Interviewer: The starting design is a nanobody against the McjB C-terminal domain-containing protein from Streptomyces, annotated as a microcin J25-processing protein.

Target sequence: MAGPAPLLTGARLTFRERCAARAAVAVARVLTALPPHRLCRLLERIRRGARSATAPEALRARHAVVTVSPHCAGDGCLPRSLATALLCRARGHWPQWCTGVRTAPFRTHAWVAVDGRPVGEPSDTAFYHRVLSVP

Starting nanobody: QLQLVESGGGLVQPGGSLRLSCEASGFIIRFIVVYWYRQAPGKQRELVAFITDGGDTNYADSVKGRFTISRDNAKNTVYLQMNSLRPEDTAIYYCVTNNVLDPDGRLYWGKGTPVTVSS

A model of the two together, with the target as the first chain:
Amino acid sequence: MAGPAPLLTGARLTFRERCAARAAVAVARVLTALPPHRLCRLLERIRRGARSATAPEALRARHAVVTVSPHCAGDGCLPRSLATALLCRARGHWPQWCTGVRTAPFRTHAWVAVDGRPVGEPSDTAFYHRVLSVP
Amino acid sequence: QLQLVESGGGLVQPGGSLRLSCEASGFIIRFIVVYWYRQAPGKQRELVAFITDGGDTNYADSVKGRFTISRDNAKNTVYLQMNSLRPEDTAIYYCVTNNVLDPDGRLYWGKGTPVTVSS
């Protein structure tokens, strides 16, 4: 009888990780009030000096955000994407922050990407034309 | 206060060319997506082309190779160059934009500029 497989251990957040994720979500919610050009300029300043995130680092940050925020786990793609990027920045790296539109049907979406690939997003994210981004 | 003004429409013979302009006020064209839609008499509005803030372009199949969308950020203006015009291109052409951060995807429409292609 083998012991538990590595994939059976759940990803648990420490108290510090929960607090950091909650802070990132709080800041992200404030940032959602900015018009697009101000948001992009601010994010460009925030990312300055950070190295590129890896896909596991971006996914880990995204997991923390959706764990502490039901809104980010659900409909809140903009605050989720912002909080994920901000948390990555606090950890010293930056994913590509992306927004996009699709036209049939017309919809908007926001996500993070690494090497152009959305992280933790459904496959239909590929149907969006990327518009505003901060790589 | 947010306003899109189309111009450059008119009457042209088949095979001719027109250049439509969309001047924006209250928007910074560099930071928005701009769409051209058209509506022929008795038909639904259809997407013709769009240009993203990054300059990526997309065209309806019916206009690919004949129409070119472009942007002049200094003039806060988007253009639609329409070449090899056909009678089926006859329509009112609308300049349209949206705030990509708006989860409802609200579209802001200009008043339209008519284009007639006939002999």
């Amino acid at each position: 009888m083998a012991g538990p497989a590595p994939l059976l251990t759940g990803a648990r957040l420490t108290f510090r990780e929960r607090c950091a994720a909650r802070a990132a979500v709080a800041v992200a919610r404030v940032l959602t009030a900015l018009p697009p050009h101000r948001l992009c300029r601010l994010l460009e300043r925030i990312r300055r000096g950070a190295r590129s995130a890896t896909a596991p680092e971006a996914l880990r940050a995204r997991h923390a955000v959706v764990t502490v925020s039901p809104h980010c786990a659900g409909d809140g793609c903009l605050p989720r994407s912002l909080a994920t990027a901000l948390l990555c920045r606090a950890r010293g790296h930056w994913p590509q922050w992306c927004t996009g539109v699709r036209t049939a049907p017309f919809r908007t979406h926001a996500w993070v990407a690494v090497d152009g690939r959305p992280v933790g997003e459904p496959s239909d994210t590929a149907f969006y034309h990327r518009v505003l981004s901060v790589p | 206060q947010l306003q899109l003004v189309e111009s450059g429409g008119g009457l042209v013979q088949p095979g001719g060319s027109l250049r439509l302009s969309c001047e924006a006020s209250g928007f910074i064209i560099r930071f928005i997506v701009v769409y051209w839609y058209r509506q022929a008499p008795g038909k639904q509005r259809e997407l013709v082309a769009f240009i993203t803030d990054g300059g990526d372009t997309n065209y309806a199949d019916s206009v690919k190779g004949r129409f070119t969308i472009s942007r002049d950020n200094a003039k806060n203006t988007v253009y639609l160059q329409m070449n090899s015009l056909r009678p089926e291109d006859t329509a009112i052409y609308y300049c349209v934009t949206n705030n990509v951060l708006d989860p409802d995807g609200r579209l802001y429409w200009g008043k339209g500029t008519p284009v007639t292609v006939s002999s």

How does it sit?

Designer: Every structure and binding effect here is inferred by computation, not measured. Numbering is sequential along each chain, not by an antibody scheme.

In CDR3, V100 lies against the target's strand residues T99, T108, V131 and L132, while L101 reaches a hydrophobic cluster including target P36, L39, L78 and W97. In CDR1, I28 and F31 meet target H37 on a helix, and Y35 meets target F106 on a loop. CDR2 rests against target H129, V131 and L132.

Interviewer: What does N98->G do in the nanobody's CDR3?

Designer: It gives a predicted loss, so the start remains the incumbent. N98 only grazes target V101, F106 and T108, yet the mutant has no reliable placement. Such light contacts explain little; glycine may make the loop too flexible.

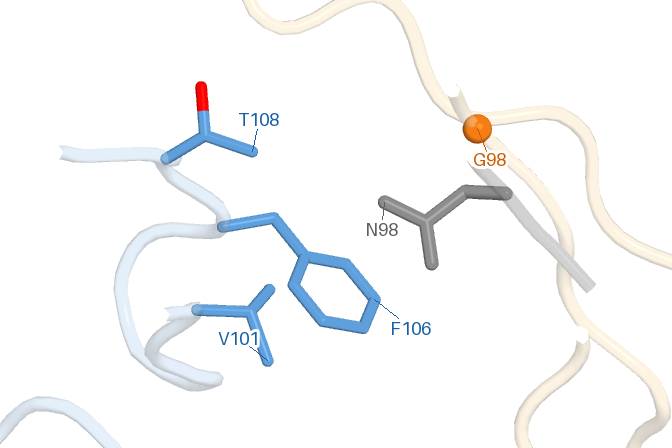
N98->G is shown near target V101, F106 and T108, with the old side chain gray, the new residue orange and target residues blue. Throughout, dashed lines are the polar contacts of just the one model drawn; the discussion ignores those that don't recur across predictions.

Interviewer: And L107->R, further along CDR3?

Designer: Predicted affinity increases greatly, and this mutant becomes the incumbent. Both side chains lie against target F106, so the contact partner alone doesn't explain it. Arginine's flat, charged guanidinium group may suit that aromatic ring through a cation-pi interaction.

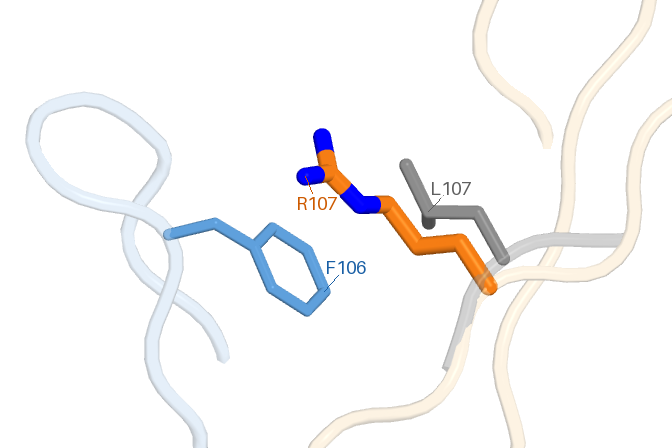
The nanobody's L107->R is shown beside target F106.

Interviewer: How does F50->H fare in CDR2?

Designer: The calculation strongly disfavors it. F50 rests against target T103 and H129, whereas the histidine mutant finds no convincing binding mode. A smaller, more polar ring probably covers that surface less well.

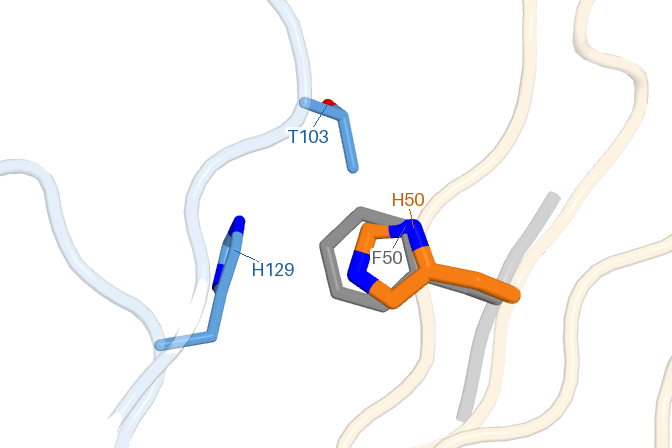
F50->H appears with target T103 and H129.

Interviewer: What about F31->N in CDR1?

Designer: It is expected to hurt badly. In the incumbent, F31 spans target H37 and L132, linking a helix and a strand. With asparagine the complex becomes uncertain, perhaps because a short amide cannot replace that broad hydrophobic surface.

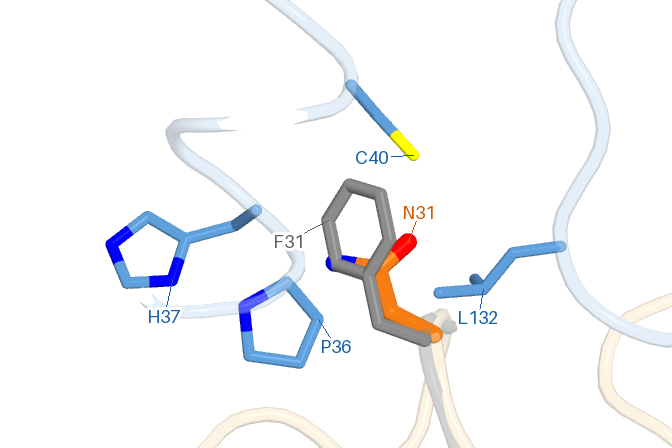
F31->N is overlaid on the incumbent's pose, near target P36, H37, C40 and L132.

Interviewer: Suppose CDR3 takes V100->N, L101->E and G105->I together?

Designer: That brings a large predicted loss. V100 sits on the target's strands, L101 occupies the cluster around target L39 and W97, and G105 brushes target F106. The mutant cannot be placed reliably. Burying an amide and a charge among hydrophobic residues is probably costly, but no single mutation can be blamed.

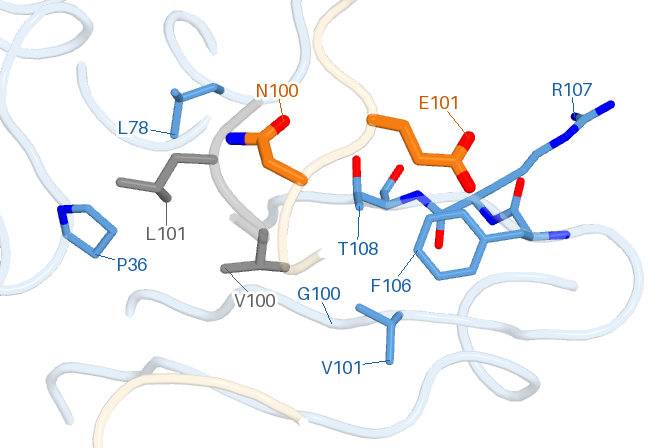
V100->N and L101->E are overlaid on the incumbent's pose, with target residues including P36, L78, G100 and T108.

Interviewer: What happens with F31->R?

Designer: Predicted affinity decreases sharply. The ring's contacts with target H37 and L132 give way to an uncertain arrangement. Since long arginine and short asparagine both fare poorly, I infer that this position needs hydrophobic or aromatic character more than reach.

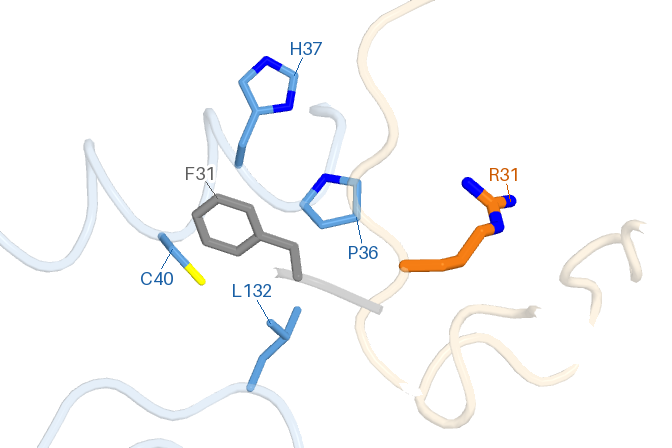
F31->R is superimposed on the incumbent's pose beside target P36, H37, C40 and L132.

Interviewer: And Y35->L, also in CDR1?

Designer: It is heavily disfavored by the calculation. Y35 touches the target's loop at T103 and F106, and the leucine mutant has no dependable fit. Hydrophobicity alone seems insufficient; tyrosine's length and flat ring may both matter.

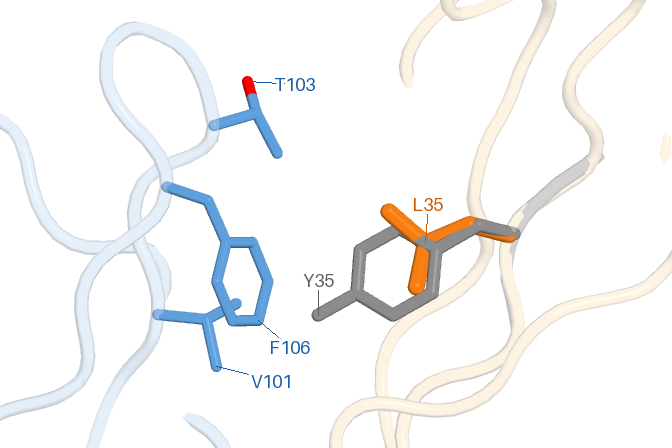
Y35->L is laid onto the incumbent's pose near target V101, T103 and F106.

Interviewer: What does R107->K do on the nanobody?

Designer: It is expected to hurt, so arginine stays. Lysine keeps the positive charge and still meets target F106. That suggests the guanidinium's shape contributes something beyond charge, consistent with arginine's advantage over leucine.

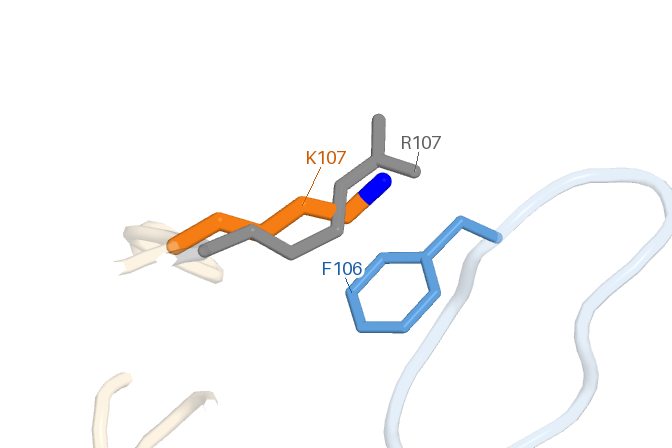
The nanobody's R107->K is drawn with target F106.

Interviewer: How about F50->D?

Designer: The predicted loss is large. Phenylalanine's packing against target T103 and H129 is replaced by no well-defined arrangement. Aspartate removes the ring and adds a charge that is probably expensive to shield from water.

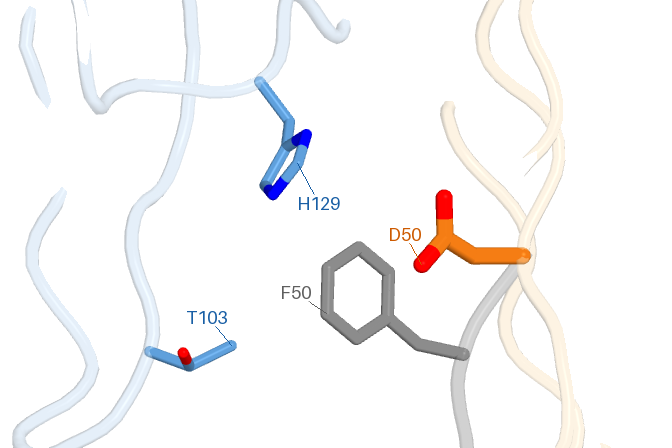
F50->D is shown next to target T103 and H129.

Interviewer: What comes of combining V34->M, D53->S and G105->A?

Designer: A predicted gain, and all three enter the incumbent. In CDR2, S53 keeps aspartate's contact with target V131 and adds a hydrogen bond to its backbone. In CDR3, where glycine only skims target F106, alanine settles against it and the target's R107. A backbone hydrogen bond from nanobody D102 to target T108, present at the start, also returns. Position 34 in CDR1 makes no steady target contact with either side chain. The added bonding and packing plausibly help, but the mutations' shares cannot be separated.

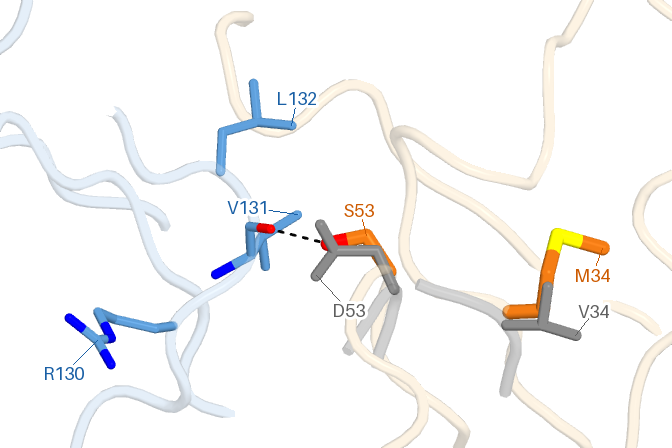
D53->S and V34->M are shown with target R130, V131 and L132.

Interviewer: And T52->L in CDR2?

Designer: The calculation favors it, making this mutant the incumbent. Threonine hardly reaches target H129 and R130, while leucine sits against H129. The longer nonpolar side chain probably extends the packing that nanobody F50 provides there.

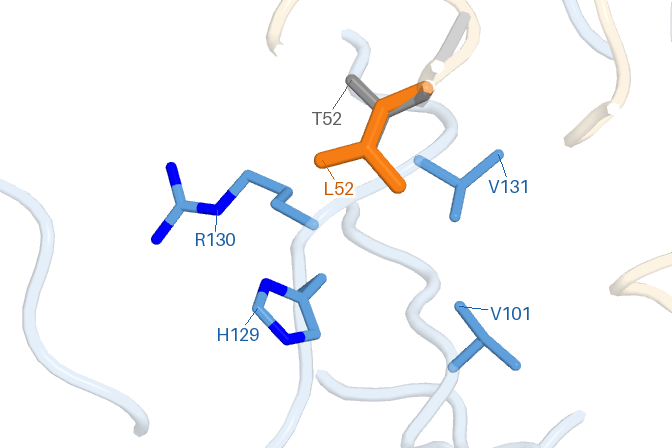
T52->L appears with target V101, H129, R130 and V131.

Interviewer: What about F31->T, L52->Y and V100->Y together?

Designer: Predicted affinity decreases steeply. In the incumbent, F31 touches target P36, H37 and L132, L52 touches target H129, and V100 nestles against the target's strands. The mutant's placement is unresolved. Threonine may cover too little and the tyrosines may crowd their sites, though none is tested alone.

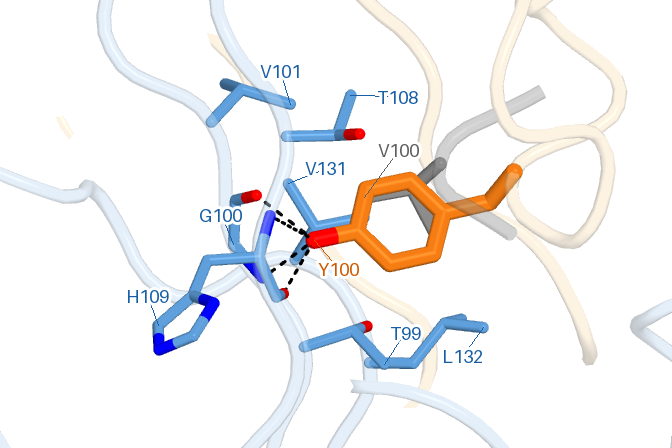
V100->Y is shown among target residues including T99, G100, T108, V131 and L132.

Interviewer: How does the nanobody fare with F50->W, S53->T and R107->N?

Designer: The combination is expected to hurt greatly, although each position keeps its partners. W50 adds target V101, T53 retains the hydrogen bond and adds target L132, and N107 still meets target F106. Elsewhere, however, nanobody V100 loses target G100, A105 loses target R107, and D102 loses its bond to target T108. Extra bulk in CDR2 may displace CDR3, or losing arginine may be the main cost; this mutant cannot distinguish them.

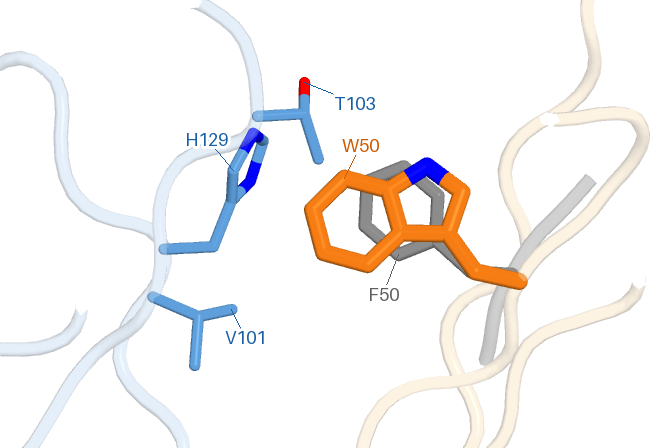
F50->W is drawn beside target V101, T103 and H129.

Interviewer: What does N99->G do in CDR3?

Designer: It produces a large predicted loss. N99 leans on target P36, and with glycine no trustworthy complex emerges. Besides removing that contact, glycine may loosen the stretch that presents the nanobody's V100 and L101.

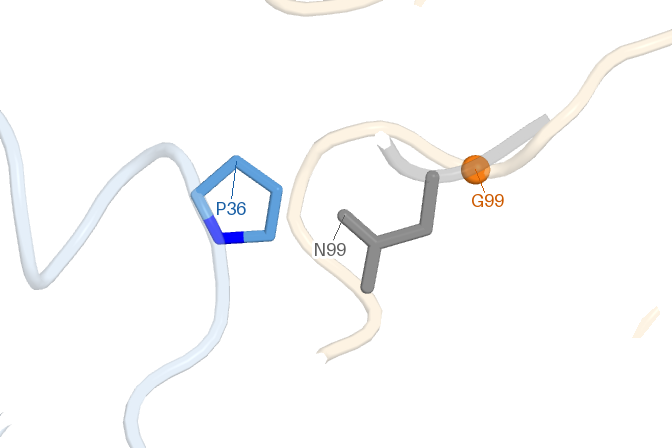
N99->G is overlaid on the incumbent's pose beside target P36.

Interviewer: And F50->N?

Designer: It is strongly disfavored by the calculation, and the incumbent stands. Without the ring against target T103 and H129, the binding mode is again uncertain. Asparagine is neutral, so charge alone cannot explain the pattern here. Histidine, aspartate and asparagine all point to a need for nonpolar surface.

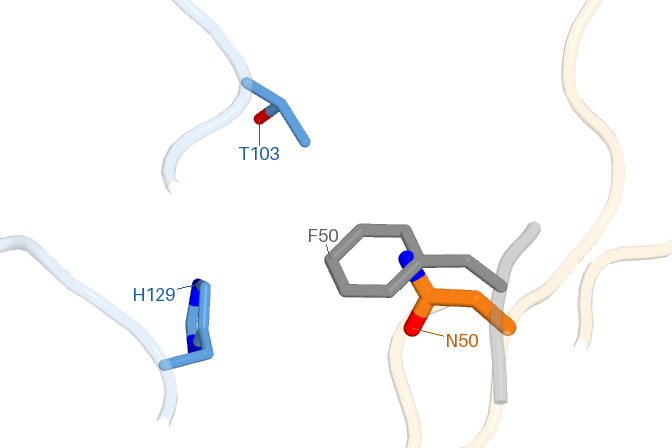
F50->N is shown with target T103 and H129.

Interviewer: Which design ranks highest overall?

Designer: The one carrying V34->M, T52->L, D53->S, G105->A and L107->R. It shows a large predicted gain over the start, and its interface is modelled with confidence.

Its sequence is: QLQLVESGGGLVQPGGSLRLSCEASGFIIRFIVMYWYRQAPGKQRELVAFILSGGDTNYADSVKGRFTISRDNAKNTVYLQMNSLRPEDTAIYYCVTNNVLDPDARRYWGKGTPVTVSS

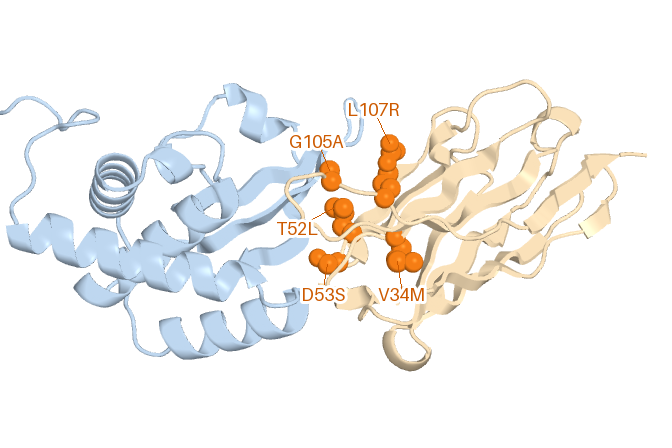
The whole final complex has the target in pale blue and the nanobody in pale orange, with side chains that differ from the start as orange spheres.

Interviewer: So what does this target want from a binder?

Designer: The predictions favor a hydrophobic center, with nanobody V100 on the target's strands and L101 in the cluster around target W97. Around it they favor aromatic rings: F31 at target H37 and L132, Y35 at target F106, and F50 at target T103 and H129. Arginine is preferred over leucine or lysine at nanobody position 107, facing target F106, and leucine over threonine at 52. Small side chains also fit, with S53 bonding to the target's backbone and A105 against its F106, though their support comes only jointly with M34.

The calculations argue against polar replacements at nanobody positions 31 and 50, leucine at 35, and glycine at 98 or 99. Less certainly, because those mutations come in groups, they also discourage polar side chains at 100 and 101 and bulkier aromatics at 50, 52 and 100.